Interviewer: The target is a DUF433 domain-containing protein from the Terrabacteria group.

Target sequence: MPLPWIEKSQPEWNFLVSRPHKWRKQLYIKGTKIPASTVWSGTRTNKLTPEEAAENWDIPLKAVLEAIKYCEQNRDLLKMEALEERHLLEAAGIICEPEDSH

Starting nanobody, numbered sequentially: QVQLQESGGGLVQAGGSLRLSCTASGRTIGDYWMGWFRQAPGKDREFVAAIFWSFGITDNAGSVKGRFTISRDNAKNTVYLQMNSLKPEDTAVYYCAAKRESYDNPDKYEAYWGQGTQVTVSS

Designer: All structures and outcomes here come from computational predictions, not measurements.

Interviewer: What do the binder mutations F52W and F55I do? In CDR2, F52 rests on target A82, and F55 on target W40, R75, L78 and K79.

Designer: Predicted affinity decreases sharply against the starting design, our reference until something beats it. No reliable binding pose emerges, so new contacts cannot explain the loss.

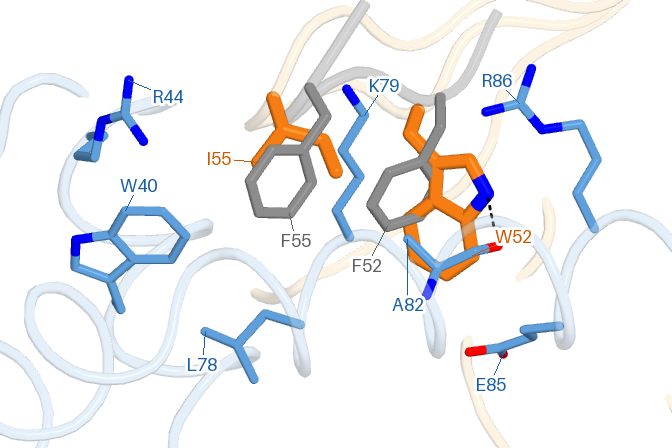
Binder F52W and F55I near target W40, L78, K79 and A82, with old side chains gray, new ones orange and target residues blue. Each close-up shows one of several predicted models, with close polar atoms joined by dashes; the description keeps to bonds found in a majority of the models.

Interviewer: How about W33R with Y103L? In CDR1, W33 hydrogen-bonds to target A82's backbone and touches E85, R86 and L89. In CDR3, Y103 touches target P35 and hydrogen-bonds to T38.

Designer: The variant is a poorer predicted binder, with an uncertain placement. Losing two broad aromatic surfaces may cost packing.

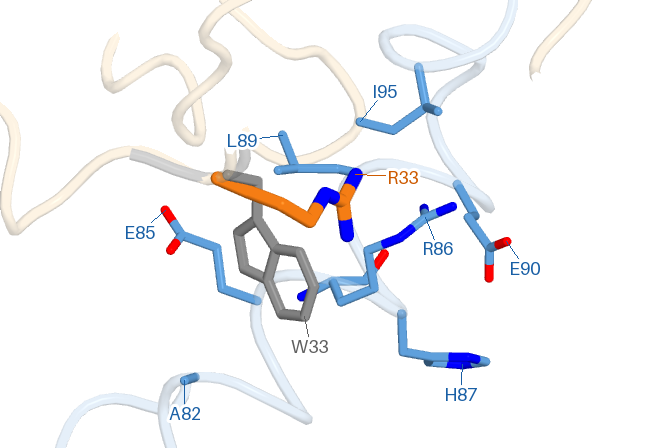
W33R overlaid on the reference pose, near target A82, E85, R86 and L89.

Interviewer: And F55L with R100E? F55 sits against target W40 and its neighbors, while CDR3's R100 only grazes target E85 and L89.

Designer: The pair is predicted to be very damaging, leaving no dependable pose. Leucine may underfill the ring's space, or target E85 may repel the glutamate.

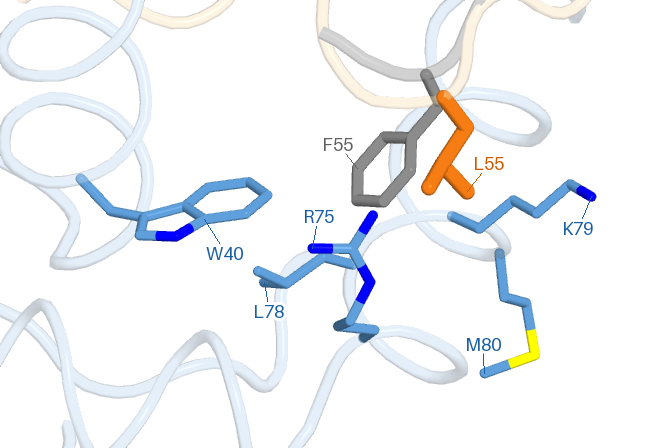
F55L overlaid on the reference pose, near target W40, R75, L78 and K79.

Interviewer: F52P and D107S replace the ring on target A82 and CDR3's salt bridge to target K22. What happens?

Designer: Predicted affinity decreases greatly, and the binding mode is unresolved. Proline could distort CDR2, and serine lacks the charge for a salt bridge.

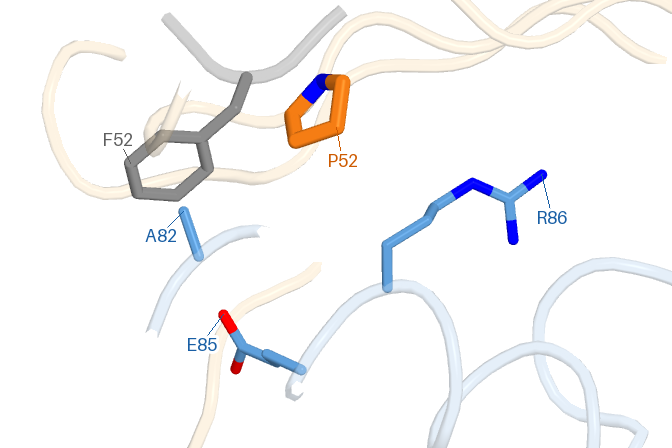
F52P overlaid on the reference pose, near target A82, E85 and R86.

Interviewer: What about D31Y and E101D? CDR1's D31 hydrogen-bonds to target T38 and S41. CDR3's E101 contacts target W23 and E85 and forms a salt bridge with R24.

Designer: They are predicted to be deleterious, with no trustworthy pose. Tyrosine may crowd a polar site, or aspartate may reach R24 poorly.

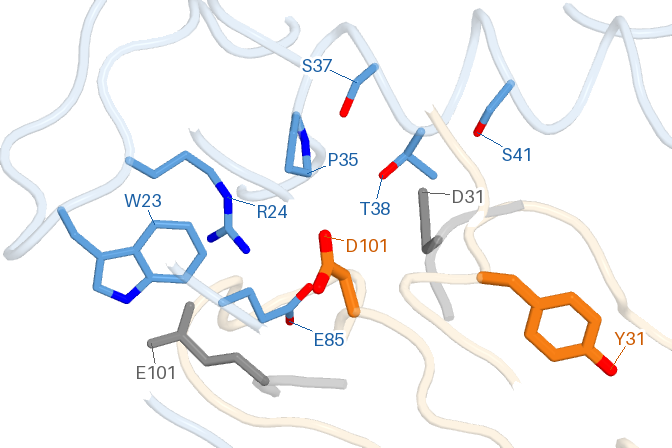
D31Y and E101D overlaid on the reference pose, near target W23, R24, T38 and S41.

Interviewer: Suppose W33E and Y103M replace the rings on target A82 and P35?

Designer: That makes a much poorer predicted binder, which cannot be placed reliably. Lost aromatic packing is a plausible cause, as is an acid near target E85.

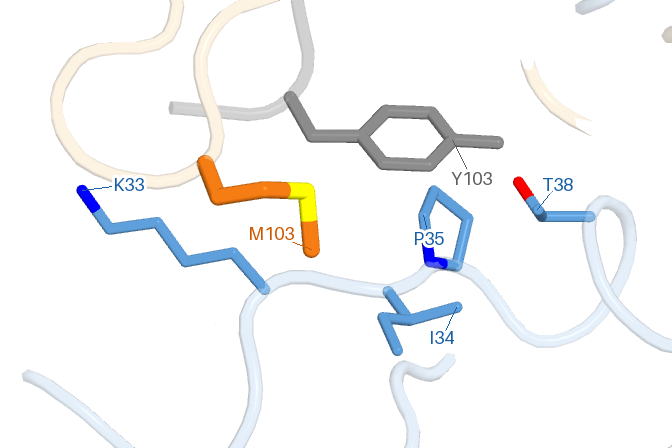
Y103M near target K33, P35 and T38.

Interviewer: And I57R with D59T in CDR2? I57 touches target K79 and L83, while D59 pairs with target R86, close to the like-charged E90.

Designer: Predicted affinity decreases steeply. The geometry is uncertain, but target K79 might repel arginine, and threonine cannot keep the salt bridge.

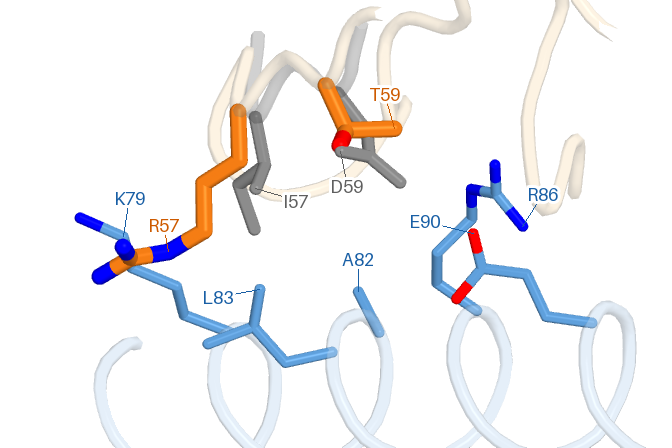
I57R and D59T overlaid on the reference pose, near target K79, L83, R86 and E90.

Interviewer: How do D31N and K99L fare? D31 bonds to target T38 and S41. CDR3's K99 hydrogen-bonds to target I94's backbone and touches I95.

Designer: Predicted affinity increases greatly, and this becomes the reference. N31 hydrogen-bonds to target S37, T38 and S41, and L99 packs against target L89. Binder P106 gains contact with target H21, while binder R27 loses its bond to target N46. An amide can both donate and accept hydrogen bonds, which may suit those hydroxyls, and leucine may suit its nonpolar neighbor. Neither mutation can be credited alone.

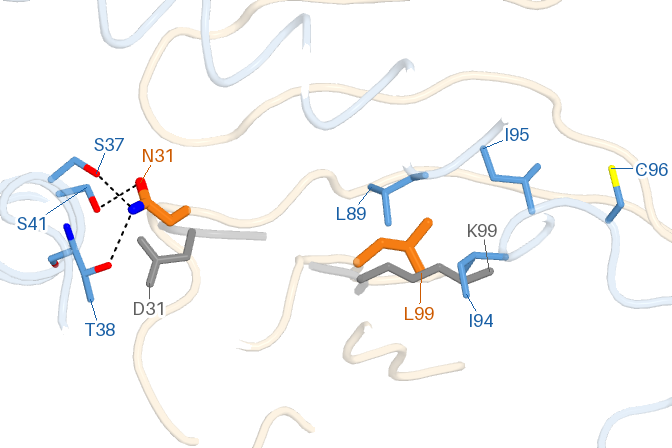
D31N and K99L near target S37, T38, S41, L89 and I94.

Interviewer: What of I57D and D59E, at the contact with target K79 and the salt bridge to R86?

Designer: They are predicted to be strongly deleterious, with no convincing pose. Isoleucine may be needed against lysine's hydrocarbon stem, or the longer acid may approach target E90 too closely.

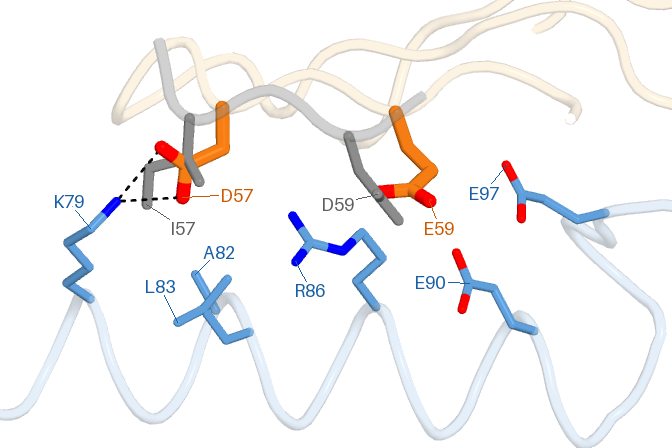
I57D and D59E near target K79, R86 and E90.

Interviewer: And Y103W with P106H? Y103 lies against target R24, P35 and T38, hydrogen-bonding to T38, and P106 touches target H21.

Designer: This is a far poorer predicted binder. H106 still meets target H21, and W103 keeps target P35 and T38 but lacks the hydrogen bond and R24 contact, which may contribute.

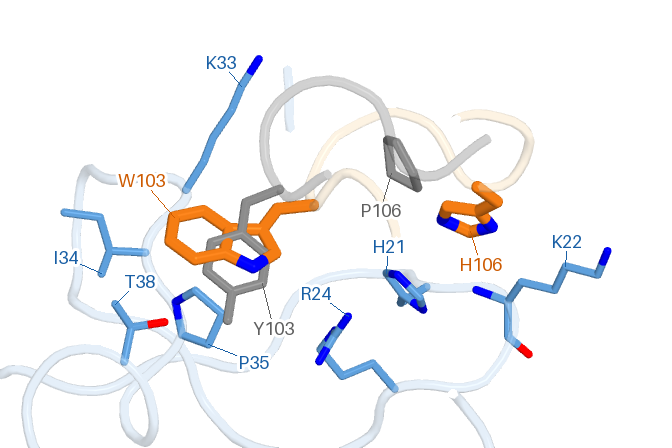
Y103W and P106H near target H21, R24, P35 and T38.

Interviewer: N31R and I57L alter the amide bonded to target S37, T38 and S41, and the residue on target K79. The result?

Designer: A large decrease in predicted affinity. L57 retains its contact, but R31 merely leans on target T38. Binder E101 also loses a bond to target W23 and nears the like-charged E85. Arginine may be too long for the hydroxyl cluster.

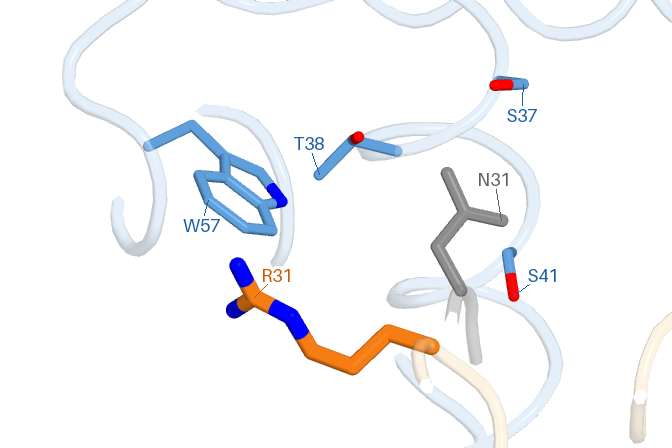
N31R near target S37, T38 and S41.

Interviewer: What about I29K and Y109R? CDR1's I29 brushes target T45, and CDR3's Y109 covers target L89, A92 and I94.

Designer: Together they are predicted to be highly damaging. With no reliable pose, I cannot tell which new charge is responsible.

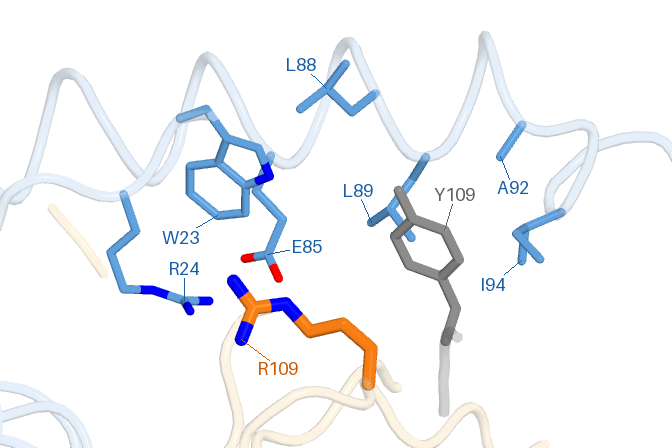
Y109R overlaid on the reference pose, near target L89, A92 and I94.

Interviewer: And N31D with E101R? N31 bonds to the target's hydroxyl cluster, while E101 hydrogen-bonds to target H21, W23 and E85 and pairs with R24.

Designer: Predicted affinity decreases markedly. The binder shifts, D31 touches target T38 without those hydrogen bonds, and R101 only skims target R24 and E85. Despite some new framework contacts, binder D107 loses its salt bridge to target K22. Repulsion from R24 could be displacing CDR3.

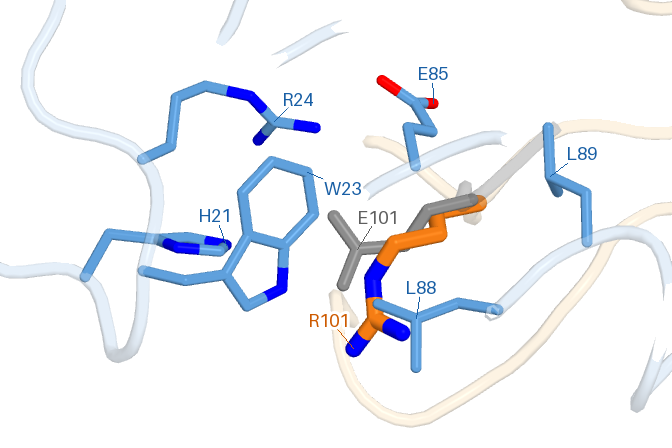
E101R near target H21, W23, R24 and E85.

Interviewer: How about W53Y and F55E in CDR2? W53 hardly reaches target T45, whereas F55 nestles among target W40, R75, L78 and K79.

Designer: The variant is a much poorer predicted binder with no settled pose. Despite its basic residues, that patch probably prefers a ring to a charge.

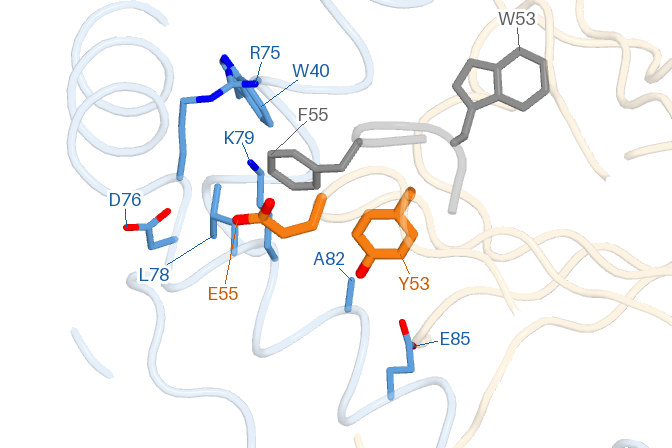
W53Y and F55E overlaid on the reference pose, near target W40, R75, L78 and K79.

Interviewer: What follows from R27S and L99Y? CDR1's R27 grazes target N56, and L99 rests on target L89.

Designer: Predicted affinity decreases. S27 has no lasting contact, while Y99 hydrogen-bonds to target R86 and packs against it, L89 and I95. However, binder E101 loses its bond to target W23, and binder Y109 leaves target A92, so the larger ring may disturb its neighbors.

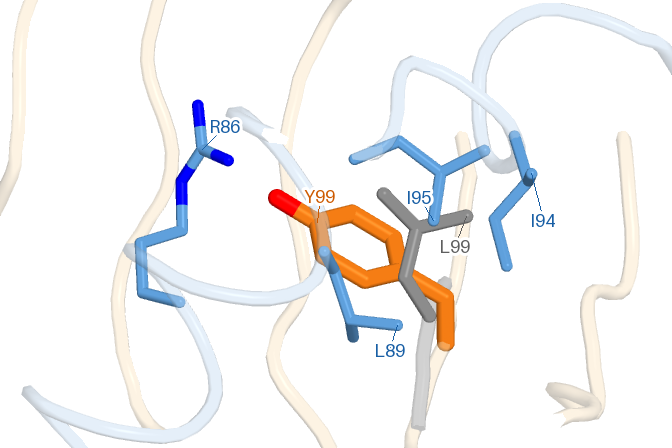
L99Y near target R86, L89 and I95.

Interviewer: And E101Y with P106Q? E101 has its salt bridge to target R24 and bonds to H21, W23 and E85. P106 touches target H21.

Designer: They are predicted to be beneficial, and both enter the reference. In a shifted pose, Y101 packs against target W23, E85, L88 and L89, bonding to L88's backbone and, through its own backbone, to R24 and E85. Q106 touches target H21 and K22 and bonds to K22's backbone. Binder S102, Y103 and D104 gain contacts with target R24, Y28 and K33, respectively. Broader CDR3 engagement seems to outweigh the bonds lost from N31 to target S37 and Y103 to target T38.

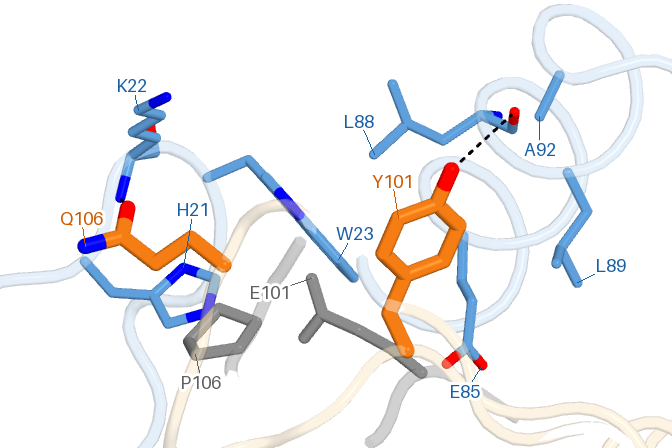
E101Y and P106Q near target H21, K22, W23, E85 and L88.

Interviewer: What about T28N and D104E? CDR1's T28 sits on target G42, and D104 on target K33.

Designer: The pair is predicted to be neutral, so the reference stays. N28 adds hydrogen bonds to target S41 and T38's backbone, and E104 reaches target W5 as well as K33. The new bonds may simply replace ones to water.

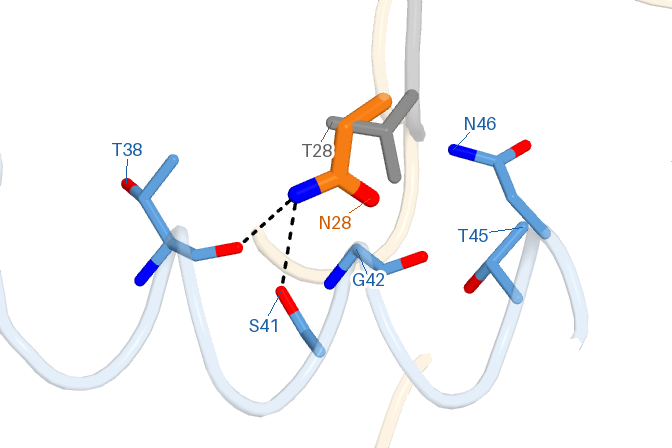
T28N near target T38, S41 and G42.

Interviewer: And D104E with Y109R? D104 touches target K33, and Y109 now rests on target I94.

Designer: This is a better predicted binder and becomes the reference. E104 stays on target K33. R109 lies along target L89, A92 and I95 and hydrogen-bonds to the backbones of A92 and G93. Nearby packing rearranges, with binder R45 gaining target I94 and binder L99 losing I94 and I95. Arginine plausibly offers a stem for packing and a tip for carbonyls. Y109R fares badly alongside I29K, so its partner mutation or the shifted pose may matter.

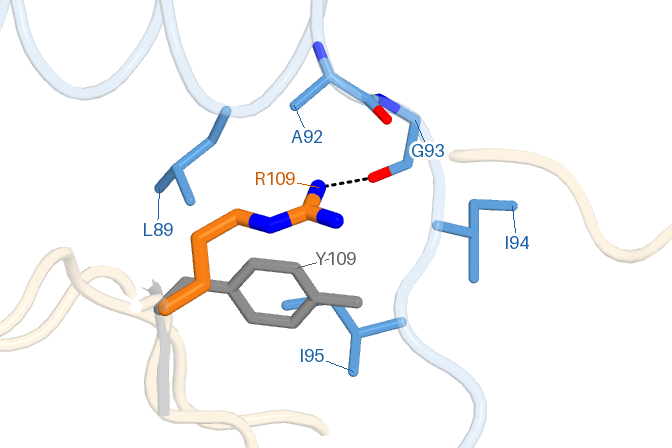
Y109R near target L89, A92, G93 and I95.

Interviewer: What do W33Q and Q106E do? W33 contacts target A82, E85 and R86, and Q106 target H21 and K22, each with a bond to the target's backbone.

Designer: They are predicted to be severely deleterious, and no credible pose remains. Glutamine probably cannot replace tryptophan's broad face, and a glutamate side chain cannot donate a hydrogen bond to a carbonyl.

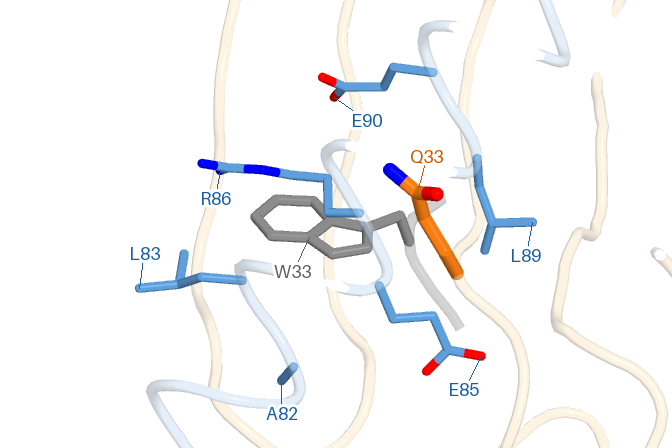
W33Q near target A82, E85 and R86.

Interviewer: Which design comes out best overall?

Designer: The one carrying D31N, K99L, E101Y, D104E, P106Q and Y109R. It is a far better predicted binder than the start, with a confidently modelled interface.

Final sequence: QVQLQESGGGLVQAGGSLRLSCTASGRTIGNYWMGWFRQAPGKDREFVAAIFWSFGITDNAGSVKGRFTISRDNAKNTVYLQMNSLKPEDTAVYYCAALRYSYENQDKREAYWGQGTQVTVSS

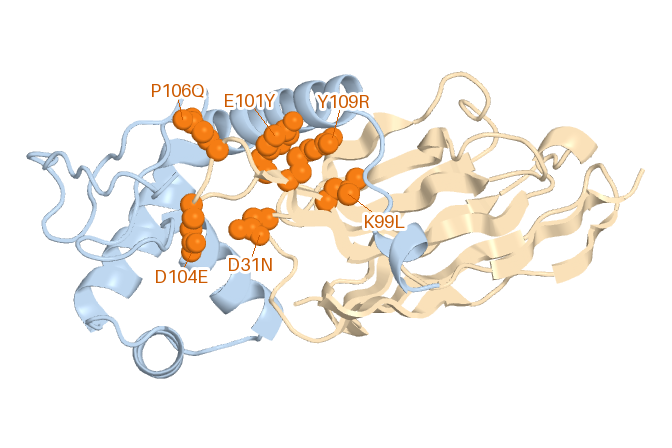
The final complex, with the target pale blue, the binder pale orange and side chains that differ from the start as orange spheres.

Interviewer: So what does this target want from a binder?

Designer: Mutations come in pairs here, so preferences at single positions are inferences. The predictions favor aromatic packing on the target's helices, with binder W33 and F52 around target A82, and binder F55 against target W40 and L78. Beside them, they favor keeping nonpolar I57 on target K79 and the short acid D59 at target R86. Binder position 31 suits a small neutral amide facing target T38.

In CDR3, they favor leucine at 99, tyrosine at 101 against target W23, L88 and L89, and tyrosine at 103 against target R24, Y28 and P35. Binder Q106 and R109 supply donors to the target's backbone, and D107 supplies an acid for target K22.

The predictions disfavor variants that replace the rings at binder positions 33, 52, 55 or 103, put bulk at 31 or 99, add charge at 57, or place arginine at 101 near target R24. Extra contacts alone do not ensure higher predicted affinity, especially when they displace existing ones.